# Nanobody replacements against a nitrite reductase subunit

The target is the small subunit of nitrite reductase (NAD(P)H) from Thermoleophilia. The site spans strands and loops, mixing nonpolar side chains with polar and charged ones.

Target sequence: MSTWTRIADVTDVPLLEGRSVELDGRRIAIFRLPDGWAATDAACPHRGGPLQDGIVADSCVTCPLHQRRFDLRSGAQVGGEDRVAVHEVEERDGGLWVRLAVAARVAA

Starting nanobody: QVQLQESGGGLVQPGGSLRLSCAASGFTYPAPFESWVRQAPGEGREWVSTIITKNGRTYYADSVKGRFTIARDNVKNTLYLLMDSLKSDDTAVYYCARPVSRTSGEYYWGQGTQVTVSS

Backbone model:
């Protein structure tokens, strides 16, 4: 089964910013929100844009390329049918721990 | 008071080249990314290219890939679009766009510069 892995310190990710890290062959994005943390695949499902570099607002990220917007809690595209995989993330003892979702359905 | 000023457009023959510039002034913080967007007459805005500030990675629309190059001069605070092998389909007003901040969904836009490709 998937395992929890420590991927960063909490100080590595400023508020309302994202950072990418590779975990088990997947590039994921970690976001710091006012009320917690979120983790997604780093590649936008549209054209692979770098979600970690997007605009974070209202618990959503806006991709820098085509401005596709995704809810960071659900992974669902706002106003569209695409979806980005979301992963579990927890803060433990000053570290960020991630557990990859086993299988994330990507809407076509 | 912030401002984006595009320049470098003009009339060019098919196969020709142009370099567009976007000078930024009045900004007190670096943008996380900057983009070129174009609008042909009677059409919606079409994304052209984006450069990511922190790592310099560049992205292009399929329609311009291999022909256009986005670049930034951090000393001059100027964004460029080098356009080669221009086609009539590239005729449009070209705008640079920059997020208002890292946390806002709003963008600053310039006034645009006209590129016309015709024989």
């Amino acid at each position: 089964m998937s395992t929890w892995t420590r991927i960063a310190d909490v100080t590595d990710v400023p508020l309302l910013e994202g950072r990418s890290v590779e975990l088990d062959g997947r590039r994921i994005a970690i976001f710091r929100l006012p009320d917690g943390w979120a983790a997604t695949d780093a590649a936008c499902p549209h054209r692979g844009g770098p979600l970690q570099d997007g605009i974070v607002a209202d618990s959503c990220v806006t991709c820098p390329l085509h401005q596709r917007r995704f809810d960071l809690r659900s992974g669902a595209q706002v106003g569209g049918e695409d979806r980005v995989a979301v992963h579990e993330v927890e803060e433990r003892d000053g570290g960020l721990w991630v557990r990859l979702a086993v299988a994330a359905r990507v809407a076509a | 008071q912030v401002q984006l000023q595009e320049s470098g457009g003009g009339l060019v023959q098919p196969g020709g080249s142009l370099r567009l510039s976007c000078a930024a002034s009045g900004f007190t913080y670096p943008a996380p990314f900057e983009s070129w967007v174009r609008q042909a007459p009677g059409e919606g805005r079409e994304w052209v290219s984006t450069i990511i500030t922190k790592n310099g990675r560049t992205y292009y629309a399929d329609s311009v890939k291999g022909r256009f190059t986005i670049a930034r001069d951090n000393v001059k605070n100027t964004l460029y679009l080098l356009m080669d092998s221009l086609k009539s389909d590239d005729t449009a007003v070209y705008y640079c766009a920059r997020p208002v901040s890292r946390t806002s969904g709003e963008y600053y836009w310039g006034q645009g510069t006209q590129v016309t490709v015709s024989s």

All structures and binding effects here are computed rather than measured, and may be mistaken. Each round makes replacements in the template, the best binder so far. Residues are numbered sequentially along each chain, not by an antibody scheme.

## The aromatic contacts and CDR3

Round 1. The binder's Phe33, in CDR1, rests against target Ile55 and Pro64. What follows from changing phenylalanine 33 to tryptophan?

Prediction: The variant is inferior by the score and has no reliable pose. The larger ring may be awkward to accommodate in this template.

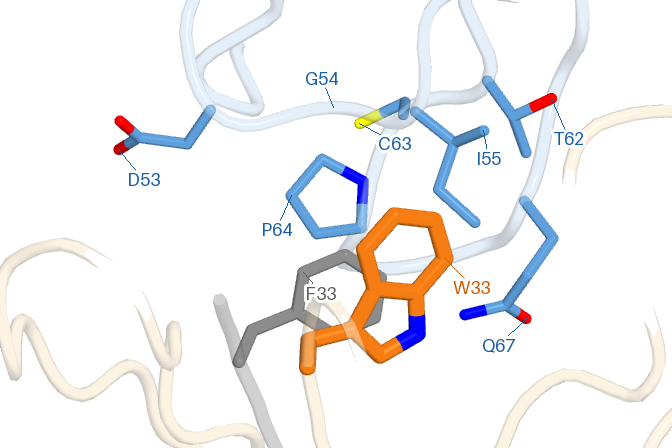
Phenylalanine 33 (gray) to tryptophan (orange), with target residues including Ile55 and Pro64 in blue. These views use one predicted model apiece and draw its polar contacts as dashes; only those that persist from model to model count as bonds in the text.

Round 2. Binder Tyr59, in CDR2, lies against target Pro50 and Leu65, while Ser104, in CDR3, grazes target Ile55. How does tyrosine 59 to asparagine fare alongside serine 104 to methionine?

Prediction: The pair is expected to hurt greatly, and its placement is uncertain. Lost aromatic packing is a plausible cause, but neither replacement is tested alone.

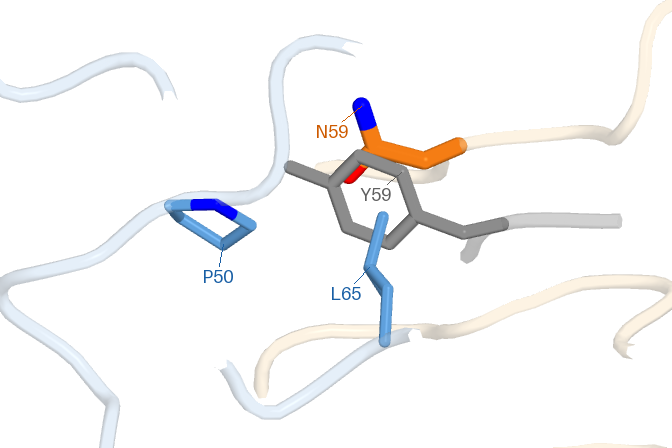
Tyrosine 59 to asparagine, beside target Pro50 and Leu65.

Round 3. Arg102, in the binder's CDR3, forms a salt bridge with target Glu17. What is the effect of arginine 102 to glycine?

Prediction: The score is about level, and the template stays. Gly102 only brushes target Ala57, and binder Asp62 loses its salt bridge to target Arg47. New packing of binder Pro32 on target Ile55 and binder Ser104 on target Arg69 may compensate.

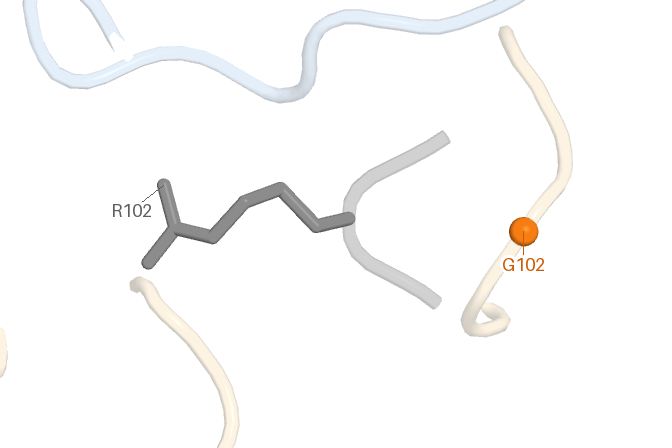
Arginine 102 to glycine, with the old binder overlaid on the new pose and no target residue near enough to draw.

## Around CDR2 and the target's Asp53

Round 4. Binder Ile52, in CDR2, touches target Pro50, Asp53 and Pro64. How does isoleucine 52 to asparagine compare?

Prediction: It is far inferior by the score, with no dependable pose. A polar amide probably suits the two proline rings poorly.

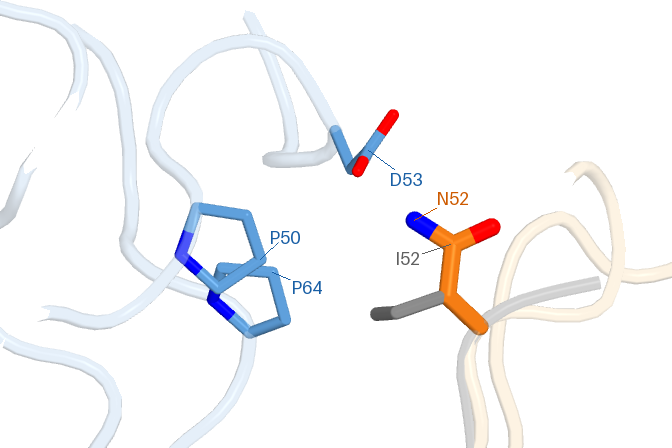
Isoleucine 52 to asparagine, overlaid on the earlier pose near target Pro50, Asp53 and Pro64.

Round 5. Binder Lys54, in CDR2, makes a salt bridge with target Asp53, close to the target's positively charged Arg19. What does lysine 54 to arginine do?

Prediction: This replacement is expected to help and enters the template. Arg54 keeps the bridge and now also packs against target Arg19. Flat guanidinium groups can stack despite their like charges, which may explain the gain.

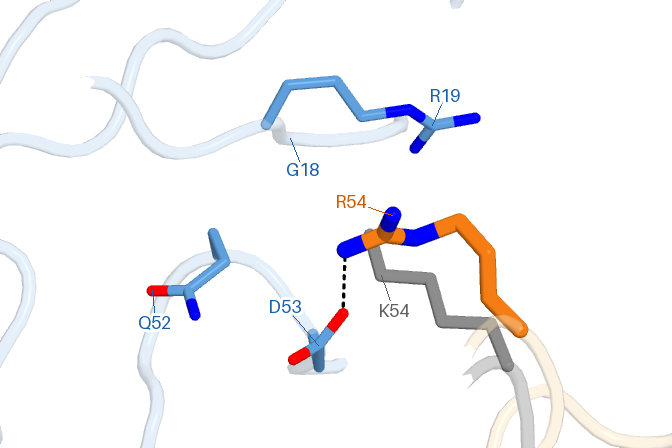
Lysine 54 to arginine, with target Arg19 and Asp53.

Round 6. Binder Arg54 meets target Arg19 and Asp53, while binder Arg102 pairs with target Glu17 and shares a backbone hydrogen bond with target Val56. What if arginine 54 to tyrosine accompanies arginine 102 to tyrosine?

Prediction: The result is far inferior by the score, and no trustworthy pose emerges. Since removing Arg102 matters little in round 3, suspicion falls on position 54, although a bulky ring at 102 could also interfere.

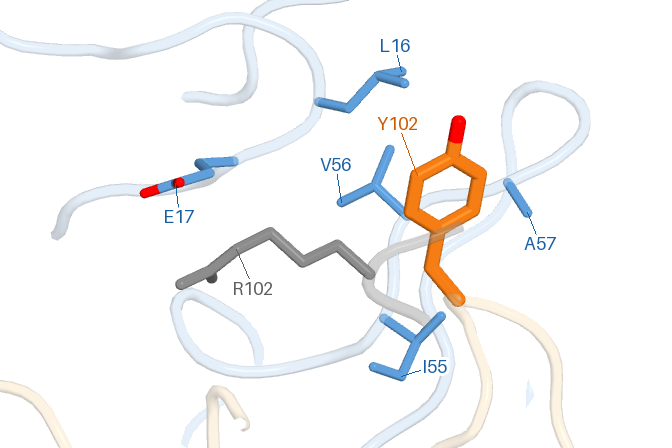
Arginine 102 to tyrosine, overlaid on the earlier pose near target Glu17 and Val56.

## The target's Pro64 and Leu65

Round 7. With Arg54 in place, binder Phe33 still contacts target Ile55 and Pro64. How does phenylalanine 33 to tryptophan fare here?

Prediction: It is expected to hurt. Trp33 adds contact with target Gly54 and a hydrogen bond to the target's Pro64 backbone, while binder Thr103 loses its packing on target Leu16. These contacts do not clearly explain the decline.

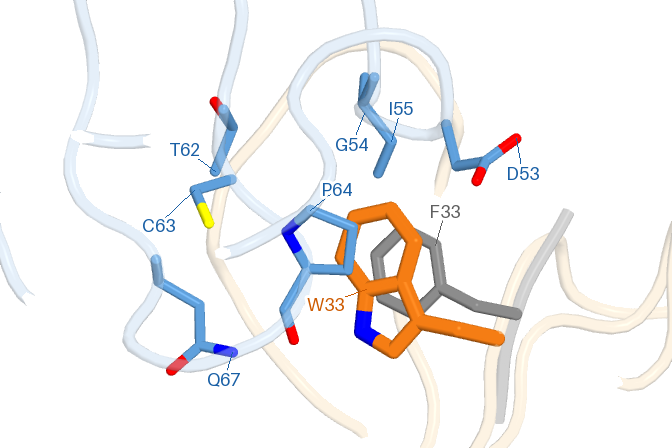
Phenylalanine 33 to tryptophan, among target Gly54, Ile55 and Pro64.

Round 8. Binder Ile52 now sits against target Asp53 and Pro64. What does isoleucine 52 to asparagine do in this template?

Prediction: By the score it is again far inferior, without a credible pose. The repetition suggests a need for nonpolar packing here.

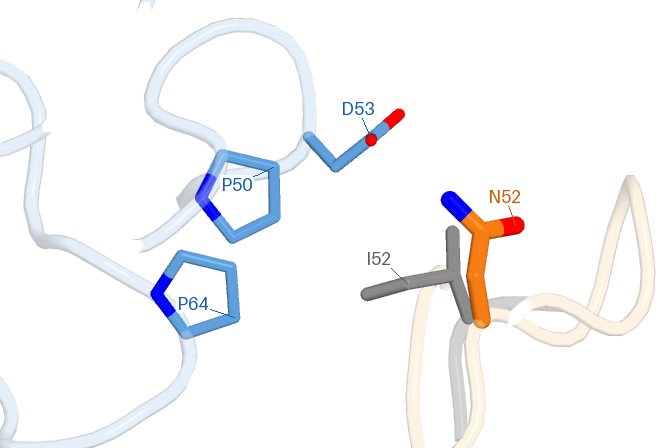
Isoleucine 52 to asparagine, superimposed on the earlier pose beside target Pro50, Asp53 and Pro64.

Round 9. Binder Thr50, in CDR2, touches target Leu65. What comes of threonine 50 to lysine?

Prediction: Lysine is expected to hurt severely, and the binder cannot be placed reliably. A long, charged side chain probably fits badly beside the leucine.

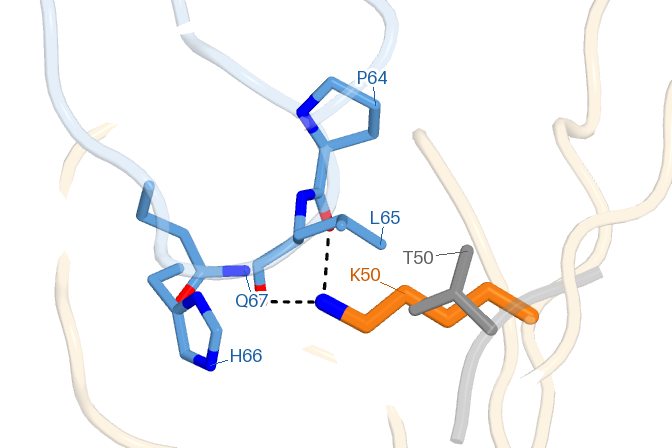
Threonine 50 to lysine, near target Pro64, Leu65 and His66.

Round 10. At that same contact with target Leu65, how does threonine 50 to tyrosine perform?

Prediction: This variant is far inferior by the score, its pose unresolved. Tyrosine is uncharged, so size may be the problem it shares with lysine.

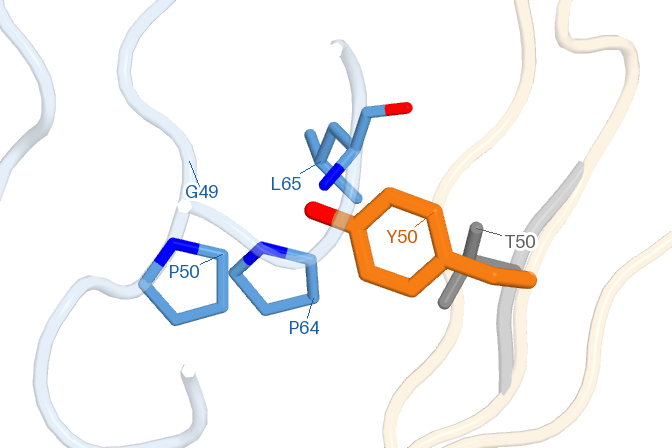
Threonine 50 to tyrosine, overlaid on the earlier pose by target Pro50, Pro64 and Leu65.

## CDR3 and the target's Gln67

Round 11. In the binder's CDR3, Gly105 skims target Ile55 and Tyr107 leans on target Gln67. What results from glycine 105 to proline with tyrosine 107 to histidine?

Prediction: The pair is superior by the score, and both carry forward. Pro105 meets target Thr62 and His107 retains target Gln67, though binder Thr103 loses its packing on target Leu16. Proline may steady the loop, but the credit cannot be divided.

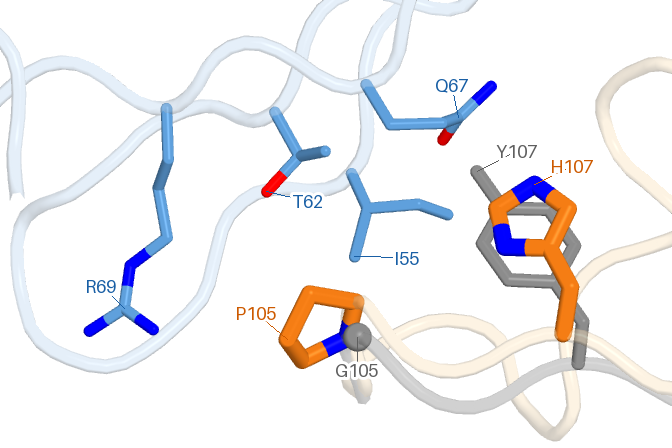
Glycine 105 to proline and tyrosine 107 to histidine, with target Thr62 and Gln67.

Round 12. Binder His107 lies against target Gln67. What about histidine 107 to methionine?

Prediction: Methionine is expected to help and joins the template. It touches the same residue, so the contacts leave the gain unexplained; a flexible chain may simply fit more closely.

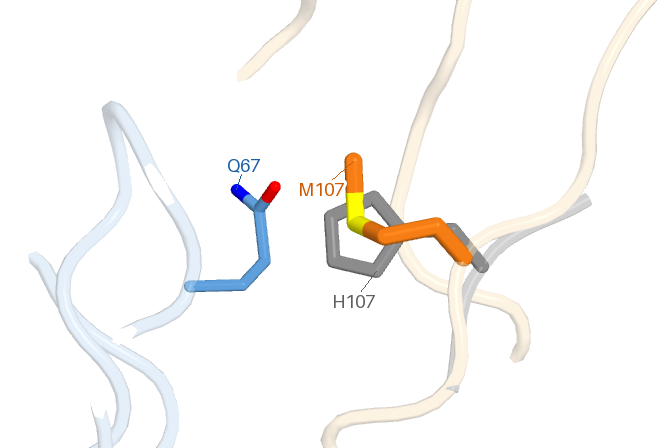
Histidine 107 to methionine, beside target Gln67.

## The surface from target Asp53 to Leu65

Round 13. Binder Ile52 contacts target Asp53 and Pro64. How does isoleucine 52 to tyrosine compare?

Prediction: Tyrosine is far inferior by the score and yields no convincing pose. Its ring may be too large for the space.

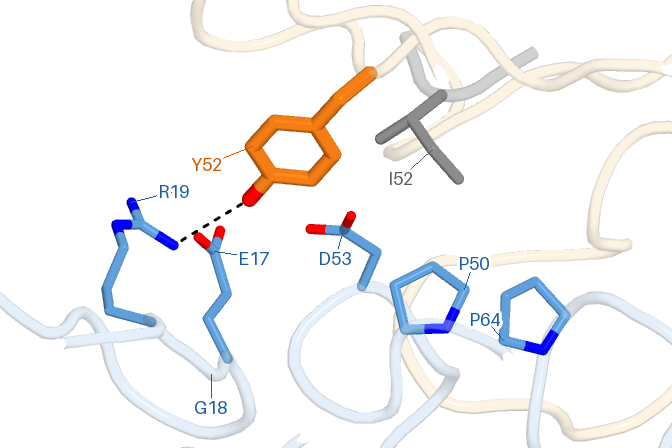
Isoleucine 52 to tyrosine, near target Arg19, Pro50, Asp53 and Pro64.

Round 14. The template now carries Pro105 and Met107, with its Phe33 on target Ile55 and Pro64. What does phenylalanine 33 to tryptophan do?

Prediction: The score is essentially unchanged, so Phe33 stays. Trp33 again reaches target Gly54 and hydrogen bonds to the target's Pro64 backbone, and binder Ile52 gains target Pro50. Tolerance for tryptophan seems to depend on the surrounding sequence.

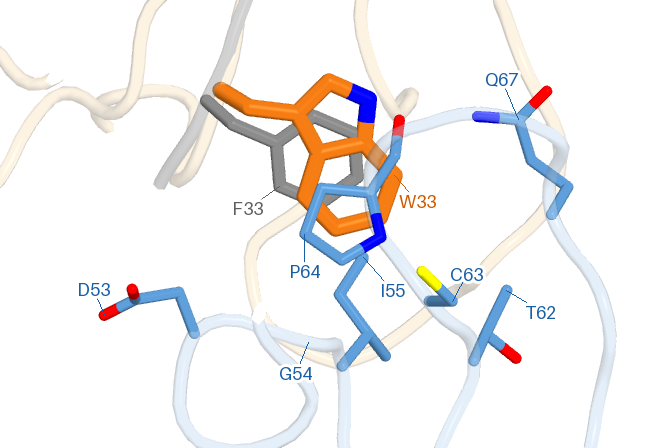
Phenylalanine 33 to tryptophan, facing target Gly54, Ile55 and Pro64.

Round 15. Binder Thr50 still rests on target Leu65. What follows from threonine 50 to phenylalanine?

Prediction: It is expected to hurt greatly. Phe50 reaches target Pro50, Pro64 and Leu65, but binder Ile52 loses target Pro64 and binder Tyr59 loses target Leu65. The ring apparently displaces its neighbours, consistent with a size limit here.

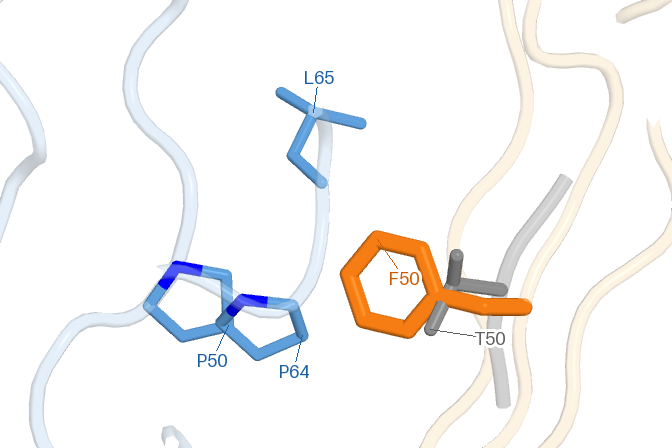
Threonine 50 to phenylalanine, with target Pro50, Pro64 and Leu65.

Round 16. Binder Arg54 engages target Arg19 and Asp53, while binder Arg102 now just grazes target Ile55. How does arginine 54 to aspartate fare with arginine 102 to valine?

Prediction: The combination is far inferior by the score. Asp54 holds no lasting contact, and Val102 only brushes target Ile55. Swapping a salt bridge for an acid near target Asp53 is the likelier cause, though it is not isolated.

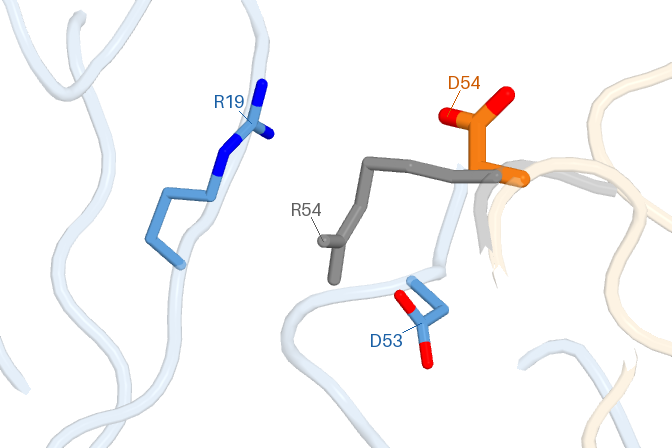
Arginine 54 to aspartate, with target Arg19 and Asp53.

Round 17. Binder Phe33 spans target Ile55 and Pro64. What is the effect of phenylalanine 33 to leucine?

Prediction: Leucine is expected to hurt badly. It keeps only target Pro64, and binder Met107 loses target Gln67. The smaller side chain probably cannot cover the whole patch.

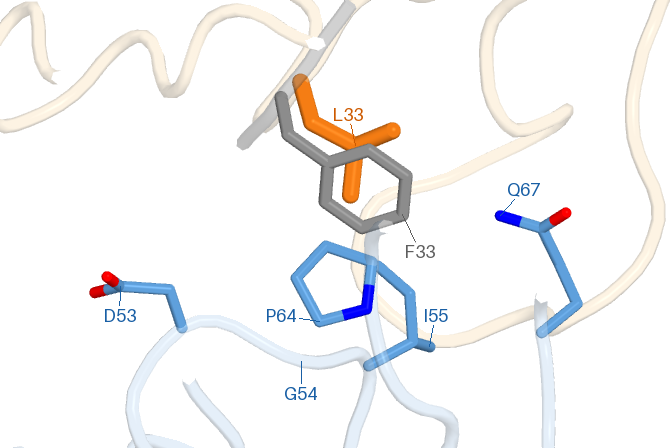
Phenylalanine 33 to leucine, near target Ile55, Pro64 and Gln67.

Round 18. Binder Ile52 meets target Asp53 and Pro64, while Thr103, in CDR3, lightly touches target Leu16, Ile55, Val56 and Ala57. What if isoleucine 52 to tyrosine accompanies threonine 103 to proline?

Prediction: The pair is far inferior by the score, with no secure pose. Tyr52 alone fares similarly in round 13, so it may suffice as the cause; proline's effect is unknown.

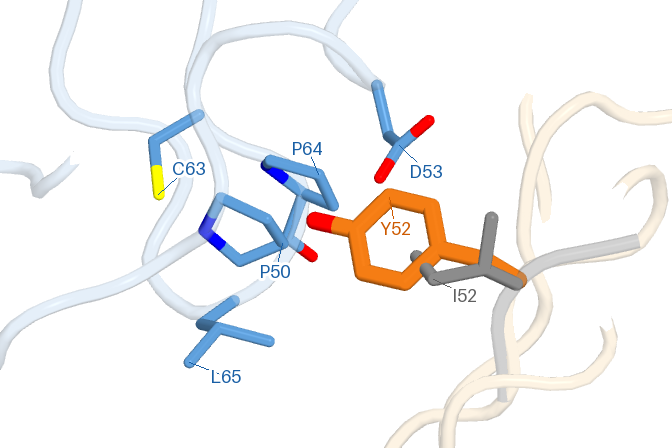
Isoleucine 52 to tyrosine, overlaid on the earlier pose near target Pro50, Asp53 and Pro64.

## The whole interface

The best design is the round 12 template, carrying Arg54, Pro105 and Met107. It is far superior to the start by the score, and its interface is predicted with confidence.

Final nanobody: QVQLQESGGGLVQPGGSLRLSCAASGFTYPAPFESWVRQAPGEGREWVSTIITRNGRTYYADSVKGRFTIARDNVKNTLYLLMDSLKSDDTAVYYCARPVSRTSPEMYWGQGTQVTVSS

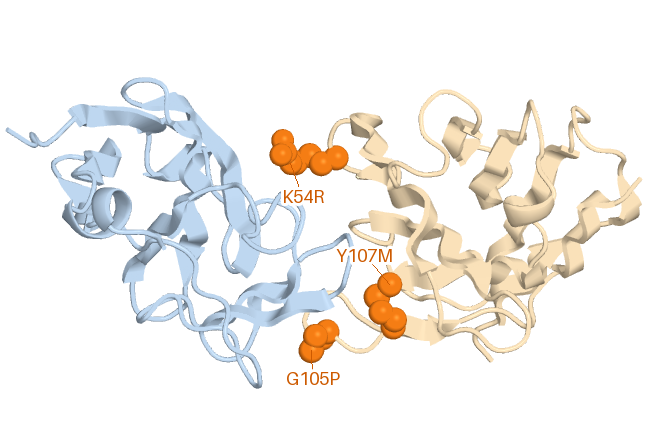
The final complex, with the target pale blue, the binder pale orange and side chains that differ from the start as orange spheres.

The predictions favor closely fitted, mostly nonpolar packing on target Pro50, Ile55, Pro64 and Leu65. In the binder, that means phenylalanine at 33, a compact threonine at 50, a branched isoleucine at 52 and probably an aromatic ring at 59. Framework Trp47 covers target Leu65 and His66, and binder Pro99 meets target Ile55, although neither is varied.

Around this patch, they favor arginine at binder position 54 to pair with target Asp53, and methionine at 107 against target Gln67, accompanied by proline at 105 on target Thr62. They disfavor bulk at 50, asparagine or tyrosine at 52, leucine at 33 and probably loss of the positive charge at 54. Tryptophan at 33 is neutral at best, despite its added contacts.